The surface covered by this nanobody was made mostly of loops, bordered by short stretches of helix, and mixed aromatic side chains with acidic and basic ones. It belonged to a DUF3888 domain-containing protein from Bacillales, and the sequence used may represent just one domain of that protein.

Target sequence: MKKIINAVMLSMAILVPQTNDLAFAKPIQDSEQLRVDDMLMLFMTPNIYEAIGDYYYPNILKVKPEIEPWHISVIDTHRVNGFRGFVFSITVEVEPSLGHHVPVGKDHLTFRVSVGPSVRLINHNHIASYGLPSELQEWAVR

Starting nanobody: QVQLQESGGGLVQAGGSLRLSCAASGSDDIFFSMGWYRQAPGKQREFVAISGQRGNLYAGSVKGRFTISRDNAKNTVYLQMNSLEPEDTAVYYCNVGLGGQDYWGQGTQVTVSA

Folding the sequences together gives this model.
Amino acid sequence: MKKIINAVMLSMAILVPQTNDLAFAKPIQDSEQLRVDDMLMLFMTPNIYEAIGDYYYPNILKVKPEIEPWHISVIDTHRVNGFRGFVFSITVEVEPSLGHHVPVGKDHLTFRVSVGPSVRLINHNHIASYGLPSELQEWAVR
Amino acid sequence: QVQLQESGGGLVQAGGSLRLSCAASGSDDIFFSMGWYRQAPGKQREFVAISGQRGNLYAGSVKGRFTISRDNAKNTVYLQMNSLEPEDTAVYYCNVGLGGQDYWGQGTQVTVSA
């Protein structure tokens, strides 16, 4: 009985990561969708910075990591209350860094977006941690 | 097309100071982070400092002696180098990232004599 339940839960988890990989293809040309997504991410920057800053500083890093806008990807959106409802769920993947090319981790953030505007973090799923190179080791909490 | 122009390198005696500048042109973007790397002869390019939106970071070997700053209105980053040591002798490169692509300046030579 427990083995059957575990197998079902594992199968559902496997399906979700495959969809996310397709959504993360690096863009090679401009589009209206890319411009809209990029602008949306700029407007959400304070909420993303707060969530990532709170996770990494001060328990993991001695500074709050940088988040470059091209390292934020929208991986899921949906309406909570059906057609033309104005409560949205958005999940983003974030790769925070020290400087512009030293990644420190990968995280999924889910926000509830509604009239106000109101933007609330409802889930923070830490996906991966990356080690620092020797020249940046002083910024890690031991 | 992003173009980076470094200036301010030169020859200085140990204990002296230099100020490097790097102006970015060819884009109206305000860069999220701008940084400095250096390469001594026969060594790999190494991180020196970066100015980001969340603050500044320094390599351990330059912390307390070097100060990075920037002027976003001019899209220019500066590196104030104090208490220079012969080990600081290198070509210093300006670096920015935009859209996942790295841009590098041509470099400016800093030579610290004993």

Every structure and every verdict on binding below was computed, and none was measured. Residues are numbered sequentially along each chain, without an antibody numbering scheme. All changes were in the binder, and each mutant was built on and compared with the incumbent, the best design up to that point.

## Mutant 1: CDR3

With Leu98Phe and Asp102Trp, the nanobody was less likely to bind, by the model. The binder's Leu98 had grazed target Trp70, and Asp102 had hydrogen-bonded to target His100. The mutant could not be placed with confidence, so its contacts are unknown. Losing a polar partner for the histidine may have mattered, as may the bulk of two new rings.

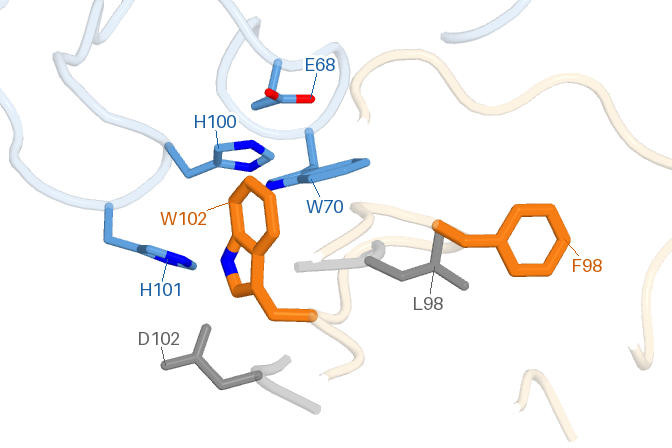
Asp102Trp and Leu98Phe, with old side chains in gray, new ones in orange, and target Glu68, Trp70, His100 and His101 in blue. Dashes in these pictures mark polar contacts in a single prediction; the text counts only contacts that most of the models share.

## Mutant 2: CDR2 and CDR3

Gly52Pro and Gly100Asp together left predicted binding about where it was. Both glycines had made only glancing contact, whereas Pro52 packed on target Glu66 and Asp100 on target Trp70. Elsewhere, the binder's Ser33 lost its hydrogen bond to target Glu68, Arg54 stopped packing on Glu66, and Tyr37 shifted its packing from target His101 to His100. The gains and losses may have cancelled.

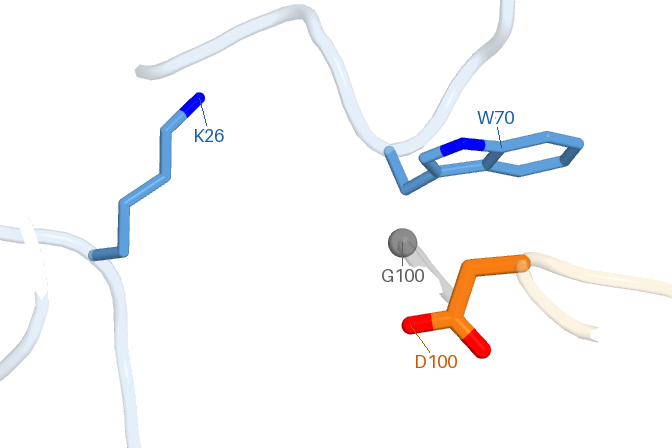
Gly100Asp, with target Lys26 and Trp70.

## Mutant 3: CDR3

Gly100Pro came out ahead in the prediction and became the incumbent. Proline packed on target Trp70, which glycine had only brushed. Its ring suits an aromatic face and restricts the backbone, so it plausibly steadied the loop as well as adding contact. Farther away, framework Gly60 gained a backbone-to-backbone hydrogen bond with target Glu135, and framework Lys63 packed on target Glu138. The design advanced despite losing the bond from Ser33 to target Glu68, and the packing of Tyr37 and Leu57 on target His101 and Val63, respectively.

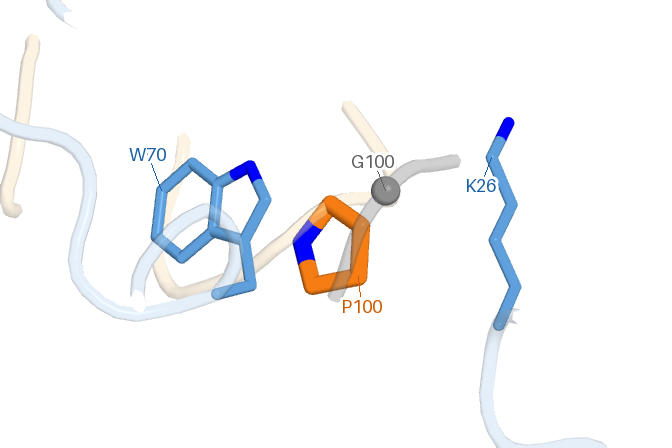
Gly100Pro, with target Lys26 and Trp70.

## Mutant 4: CDR2

The pair Gln53Val and Arg54Val finished level with the incumbent in the prediction. Both valines kept the backbone hydrogen bonds to target Glu66 and the packing on target Tyr49, and Val54 still lay against Lys64 and Glu66. Removing the arginine took a positive charge away from target Lys64, but also cost hydrogen bonds to the backbone of Tyr49 and Pro65, perhaps an even trade. The binder's Phe32 also came off Glu66.

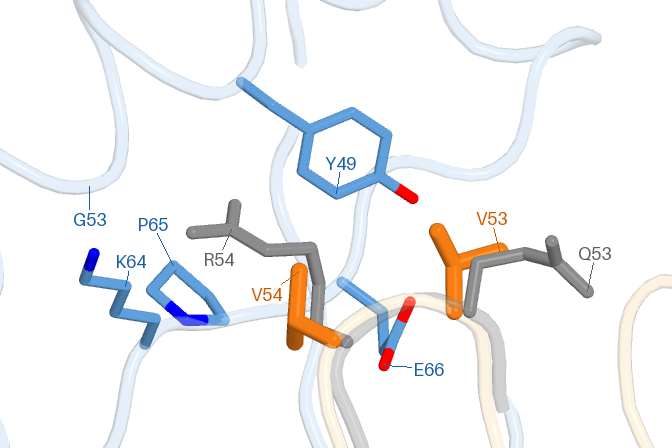
Arg54Val and Gln53Val, with target Tyr49, Gly53, Lys64, Pro65 and Glu66.

## Mutant 5: CDR2 and CDR3

Tyr58Lys combined with Gly99Leu was expected to hurt. Position 58 kept its hydrogen bond to target Trp139, which ran through the binder's backbone. Leu99 packed on target Glu68 and Trp70, where glycine had just skimmed the tryptophan, but the binder's Phe32 lost its own contact with Trp70. The leucine may have displaced a better partner, although the lysine could not be cleared of blame.

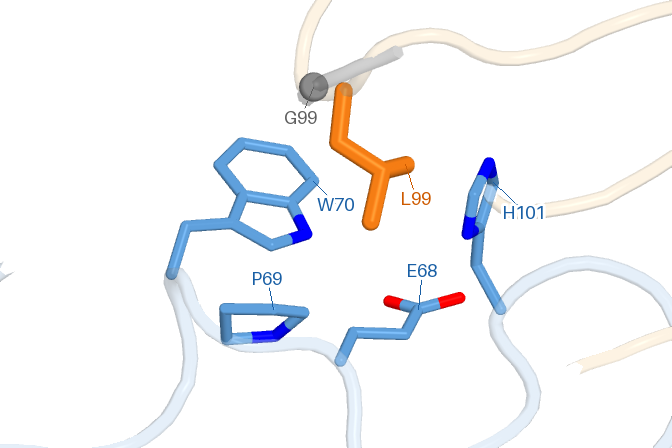
Gly99Leu, with target Glu68, Pro69, Trp70 and His101.

## Mutant 6: CDR2 and CDR3

Ile50His with Asn95Asp made little difference to predicted binding. His50 kept the isoleucine's packing on target Gly99 and also reached His100. Asp95 hydrogen-bonded to that same target histidine, which the asparagine had scarcely met. A carboxylate is a reasonable partner for histidine, but the cost of stripping water from polar groups may have consumed the gain.

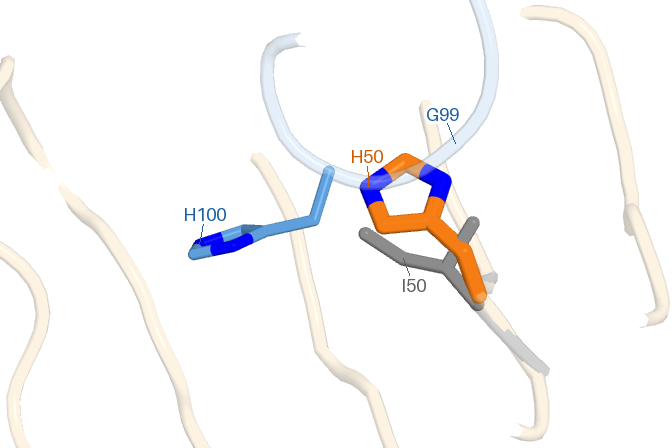
Ile50His, with target Gly99 and His100.

## Mutant 7: CDR1 and CDR2

The mutant carrying Phe32Asn and Arg54Ile was predicted to bind more weakly. Phe32 had spread across target Glu66, Glu68, Pro69 and Trp70, and the smaller, polar asparagine retained only Trp70. Ile54 made the same contacts as valine had in mutant 4. The binder's Gln53 also left target Tyr49, and its Lys63 stopped packing on target Glu138. Loss of the broad phenyl ring seemed the likelier cause, though it was not tested alone.

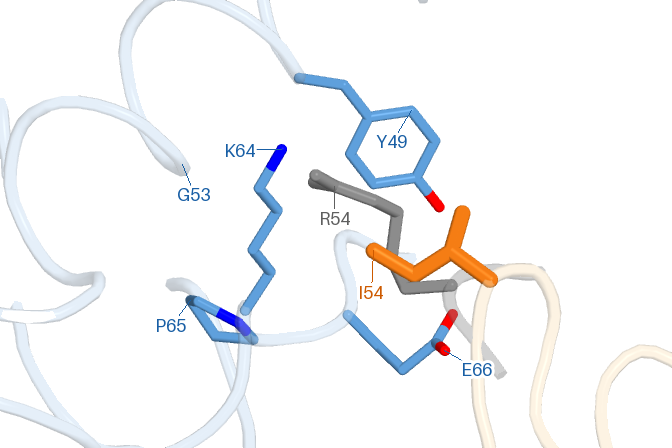
Arg54Ile, with target Tyr49, Gly53, Lys64, Pro65 and Glu66.

## Mutant 8: CDR2 and CDR3

Ala59Phe and Leu98Trp were expected neither to help nor to hurt overall. Phe59 packed on target Glu135, which alanine had hardly reached, while Trp98 stayed as marginal to target Trp70 as leucine had been. The binder again lost the packing of Gln53 on target Tyr49 and of Lys63 on target Glu138. Since a large ring at binder position 98 was tolerated here, Asp102Trp became the stronger suspect in mutant 1.

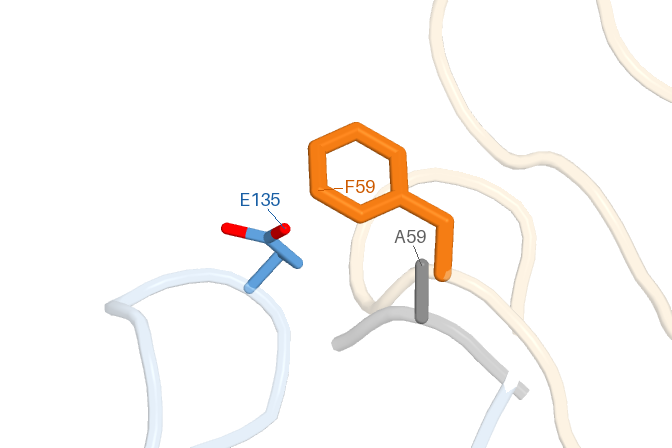
Ala59Phe, with target Glu135.

## Mutant 9: CDR2

Arg54Val, this time with Tyr58Ser, was predicted to bind more tightly, and both changes were carried forward. Val54 gave up the arginine's hydrogen bonds to the target backbone and its charge beside Lys64, while still packing on Tyr49, Lys64 and Glu66. Ser58 preserved the backbone bond to target Trp139. The binder's Gly55 gained a backbone hydrogen bond to target Glu66, while Phe32 stopped packing there.

Smaller side chains may have let CDR2 settle more closely around that glutamate. Val54 had brought no net gain alongside Val53, so the benefit could have come from Ser58, from keeping Gln53, or from the combination.

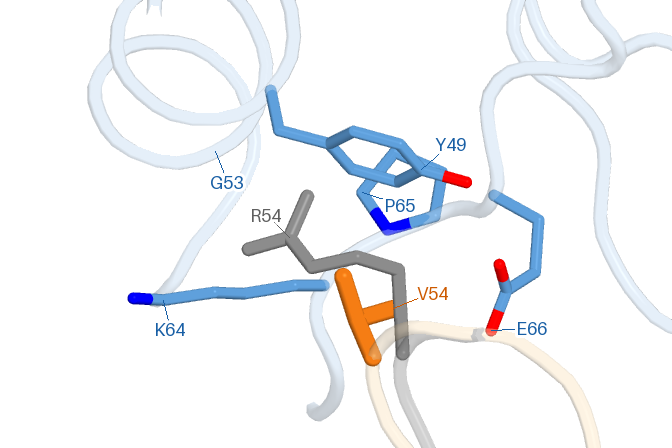
Arg54Val, with target Tyr49, Gly53, Lys64, Pro65 and Glu66.

## Mutant 10: CDR2

On its own, Gln53Leu came out behind in the prediction. Leucine packed on target Tyr49 and kept the backbone bond to Glu66, just as glutamine had, so the local contacts did not explain the result. The visible loss was in CDR1, where Phe32 no longer packed on target Ile67 and Glu68. The effect may therefore have been indirect.

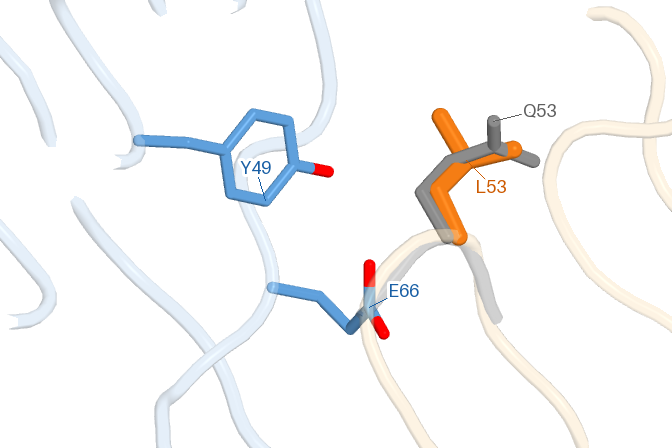
Gln53Leu, with target Tyr49 and Glu66.

## Mutant 11: CDR3

By the model, Asn95Ser with Gly97Asn was more likely to bind, and this mutant took over as incumbent. Ser95 had no steady contact with the target, where asparagine had brushed His100. Asn97 lightly touched target Trp70 and His101, where glycine had made no lasting contact. Such faint contacts could not account for the gain. An effect on the shape of CDR3 was possible, and neither change could be credited alone.

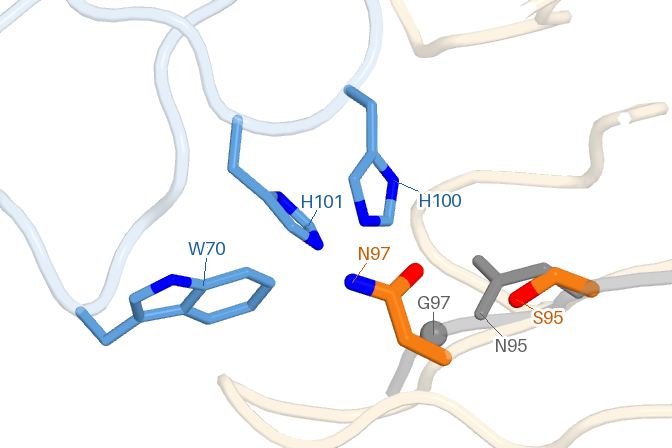
Gly97Asn and Asn95Ser, with target Trp70, His100 and His101.

## Mutant 12: CDR2

Predicted binding was essentially unmoved by Val54Ile, so valine stayed. Both side chains packed on target Tyr49, Lys64 and Glu66, with the same backbone bond to Glu66. The site apparently accepted either branched hydrophobic residue, which strengthened the case that Phe32Asn had been the harmful change in mutant 7.

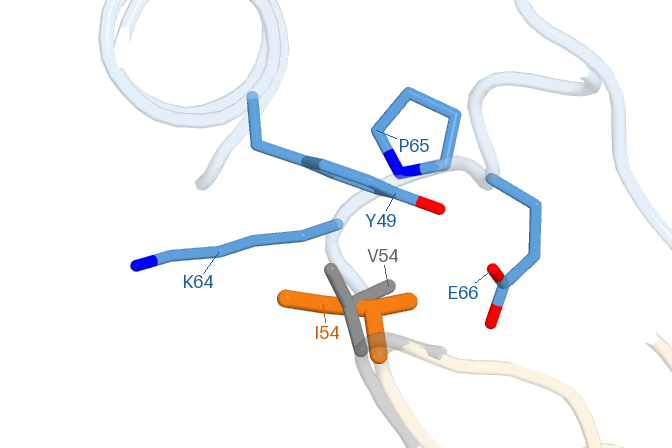
Val54Ile, with target Tyr49, Lys64, Pro65 and Glu66.

## Mutant 13: CDR3

Gly99Trp was predicted to bind far more weakly. The new ring packed on target Trp70, which glycine had only skimmed, but the binder's Pro100 lost its place there. This echoed mutant 5, in which a leucine at the same position reached Trp70 and Phe32 lost it. Bulk at binder position 99 seemed to compete with existing partners of the tryptophan, and the loop may also have needed glycine's backbone freedom.

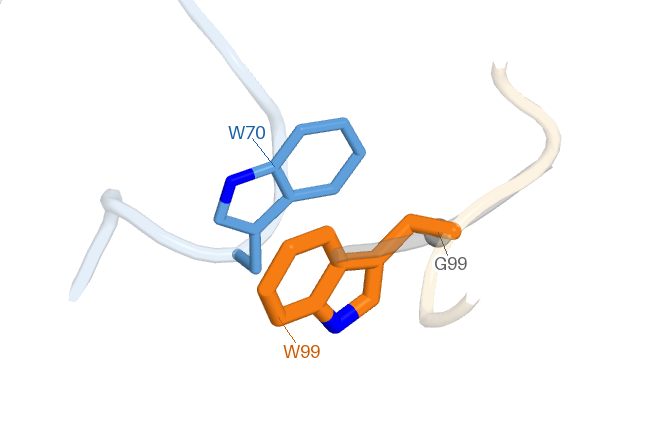
Gly99Trp, with target Trp70.

## Mutant 14: CDR1 and CDR2

Phe32Gly together with Gly52Met fell far behind in the prediction. Phe32 had covered target Ile67, Glu68, Pro69 and Trp70, whereas glycine merely grazed Glu66. Met52 packed on target Glu66 and Leu98, where glycine had made only light contact with the glutamate.

The rest of the interface rearranged. The binder's Asn97 gained a hydrogen bond to target Glu68, and Asp102 packed on His100. However, Tyr37 lost its bond to His100, Phe47 left target Gly99, and Val54 lost its backbone bond to Glu66. Removing the ring and inserting a long side chain could each have unseated the binder.

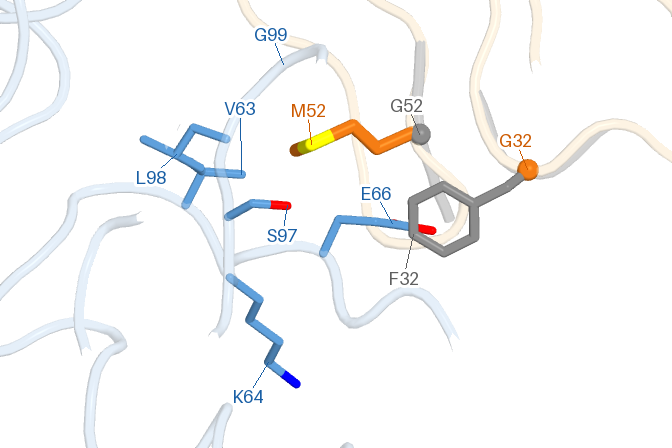
Phe32Gly and Gly52Met, with the old binder laid onto the new pose and target Val63, Lys64, Glu66, Ser97, Leu98 and Gly99 drawn.

## Mutant 15: CDR2

Ile50Val and Gly55Pro roughly tied with the incumbent in the prediction. Valine packed on target Gly99 as isoleucine had. Proline, which has no backbone NH to donate, lost glycine's hydrogen bond to target Glu66 and made no steady contact, while the binder's Val54 shifted from target Lys64 to Pro65. That bond was apparently dispensable here, or its loss was offset, perhaps by a stiffer loop.

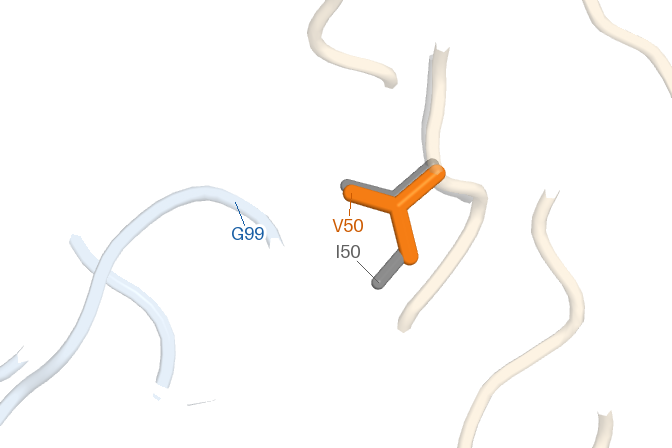
Ile50Val, with target Gly99.

## Mutant 16: CDR2

Gly55Ser with Leu57Val was expected to help, and both changes were kept. Ser55 retained the backbone bond to target Glu66, added side-chain hydrogen bonds to Glu66 and the backbone of Lys64, and packed on target Val63. A small hydroxyl, able both to donate and to accept, suits such a polar stretch of loop. Val57 stayed on target Trp139 but gave up leucine's contact with target Leu98, and Val54 stopped packing on Glu66. The serine's new bonds offered the most plausible explanation, though the two changes were not separated.

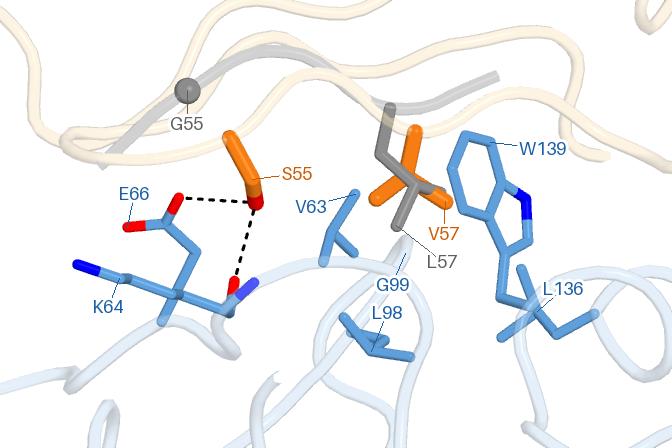
Leu57Val and Gly55Ser, with target Val63, Lys64, Glu66, Leu98, Gly99, Leu136 and Trp139.

## The resulting design

Mutant 16 was the best design overall. It carried Arg54Val, Gly55Ser, Leu57Val, Tyr58Ser, Asn95Ser, Gly97Asn and Gly100Pro. It came out far ahead of the starting nanobody in the prediction, with a confidently modelled interface.

Final nanobody: QVQLQESGGGLVQAGGSLRLSCAASGSDDIFFSMGWYRQAPGKQREFVAISGQVSNVSAGSVKGRFTISRDNAKNTVYLQMNSLEPEDTAVYYCSVNLGPQDYWGQGTQVTVSA

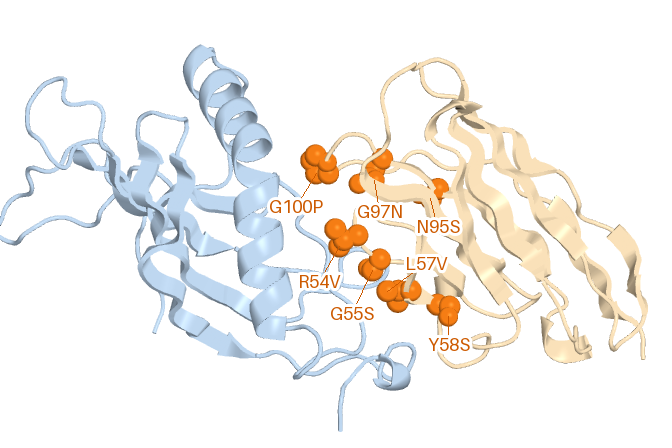
The whole final complex, with the target in pale blue, the binder in pale orange, and side chains that differ from the start as orange spheres.

## What the target wants

Around target Pro69 and Trp70, the predictions favored two well-placed rings: phenylalanine at binder position 32, which finally also reached target Leu42, and proline at 100. Glycine was preferred at binder position 99. Both mutants that enlarged it fared worse, as did both that shrank Phe32, although those two each carried a second change.

Along target Val63 to Glu66, the predictions favored a compact CDR2 offering hydrogen bonds, with the backbone of binder positions 53 to 55 engaging Glu66. Glutamine was preferred to leucine at 53, valine or isoleucine served at 54 against target Tyr49 and Lys64, and the best design had serine at 55.

At target Glu135 to Trp139, modest side chains sufficed in CDR2, with Val57 packing on Trp139 and Ser58 bonding to it through the backbone. The framework supplied the rest, with Phe47 on target Leu136, Gly60 bonded to Glu135, and Lys63 on Glu138 and Trp139, albeit near the like charge of target Lys62. Target Gly99 was covered by the binder's Phe47 and Ile50, while His100 and His101 had polar partners in Tyr37 and Asp102, which are probably worth keeping.

Across this surface, the predictions did not favor bulk for its own sake, and new contacts on Trp70 that displaced existing ones were a trade to avoid.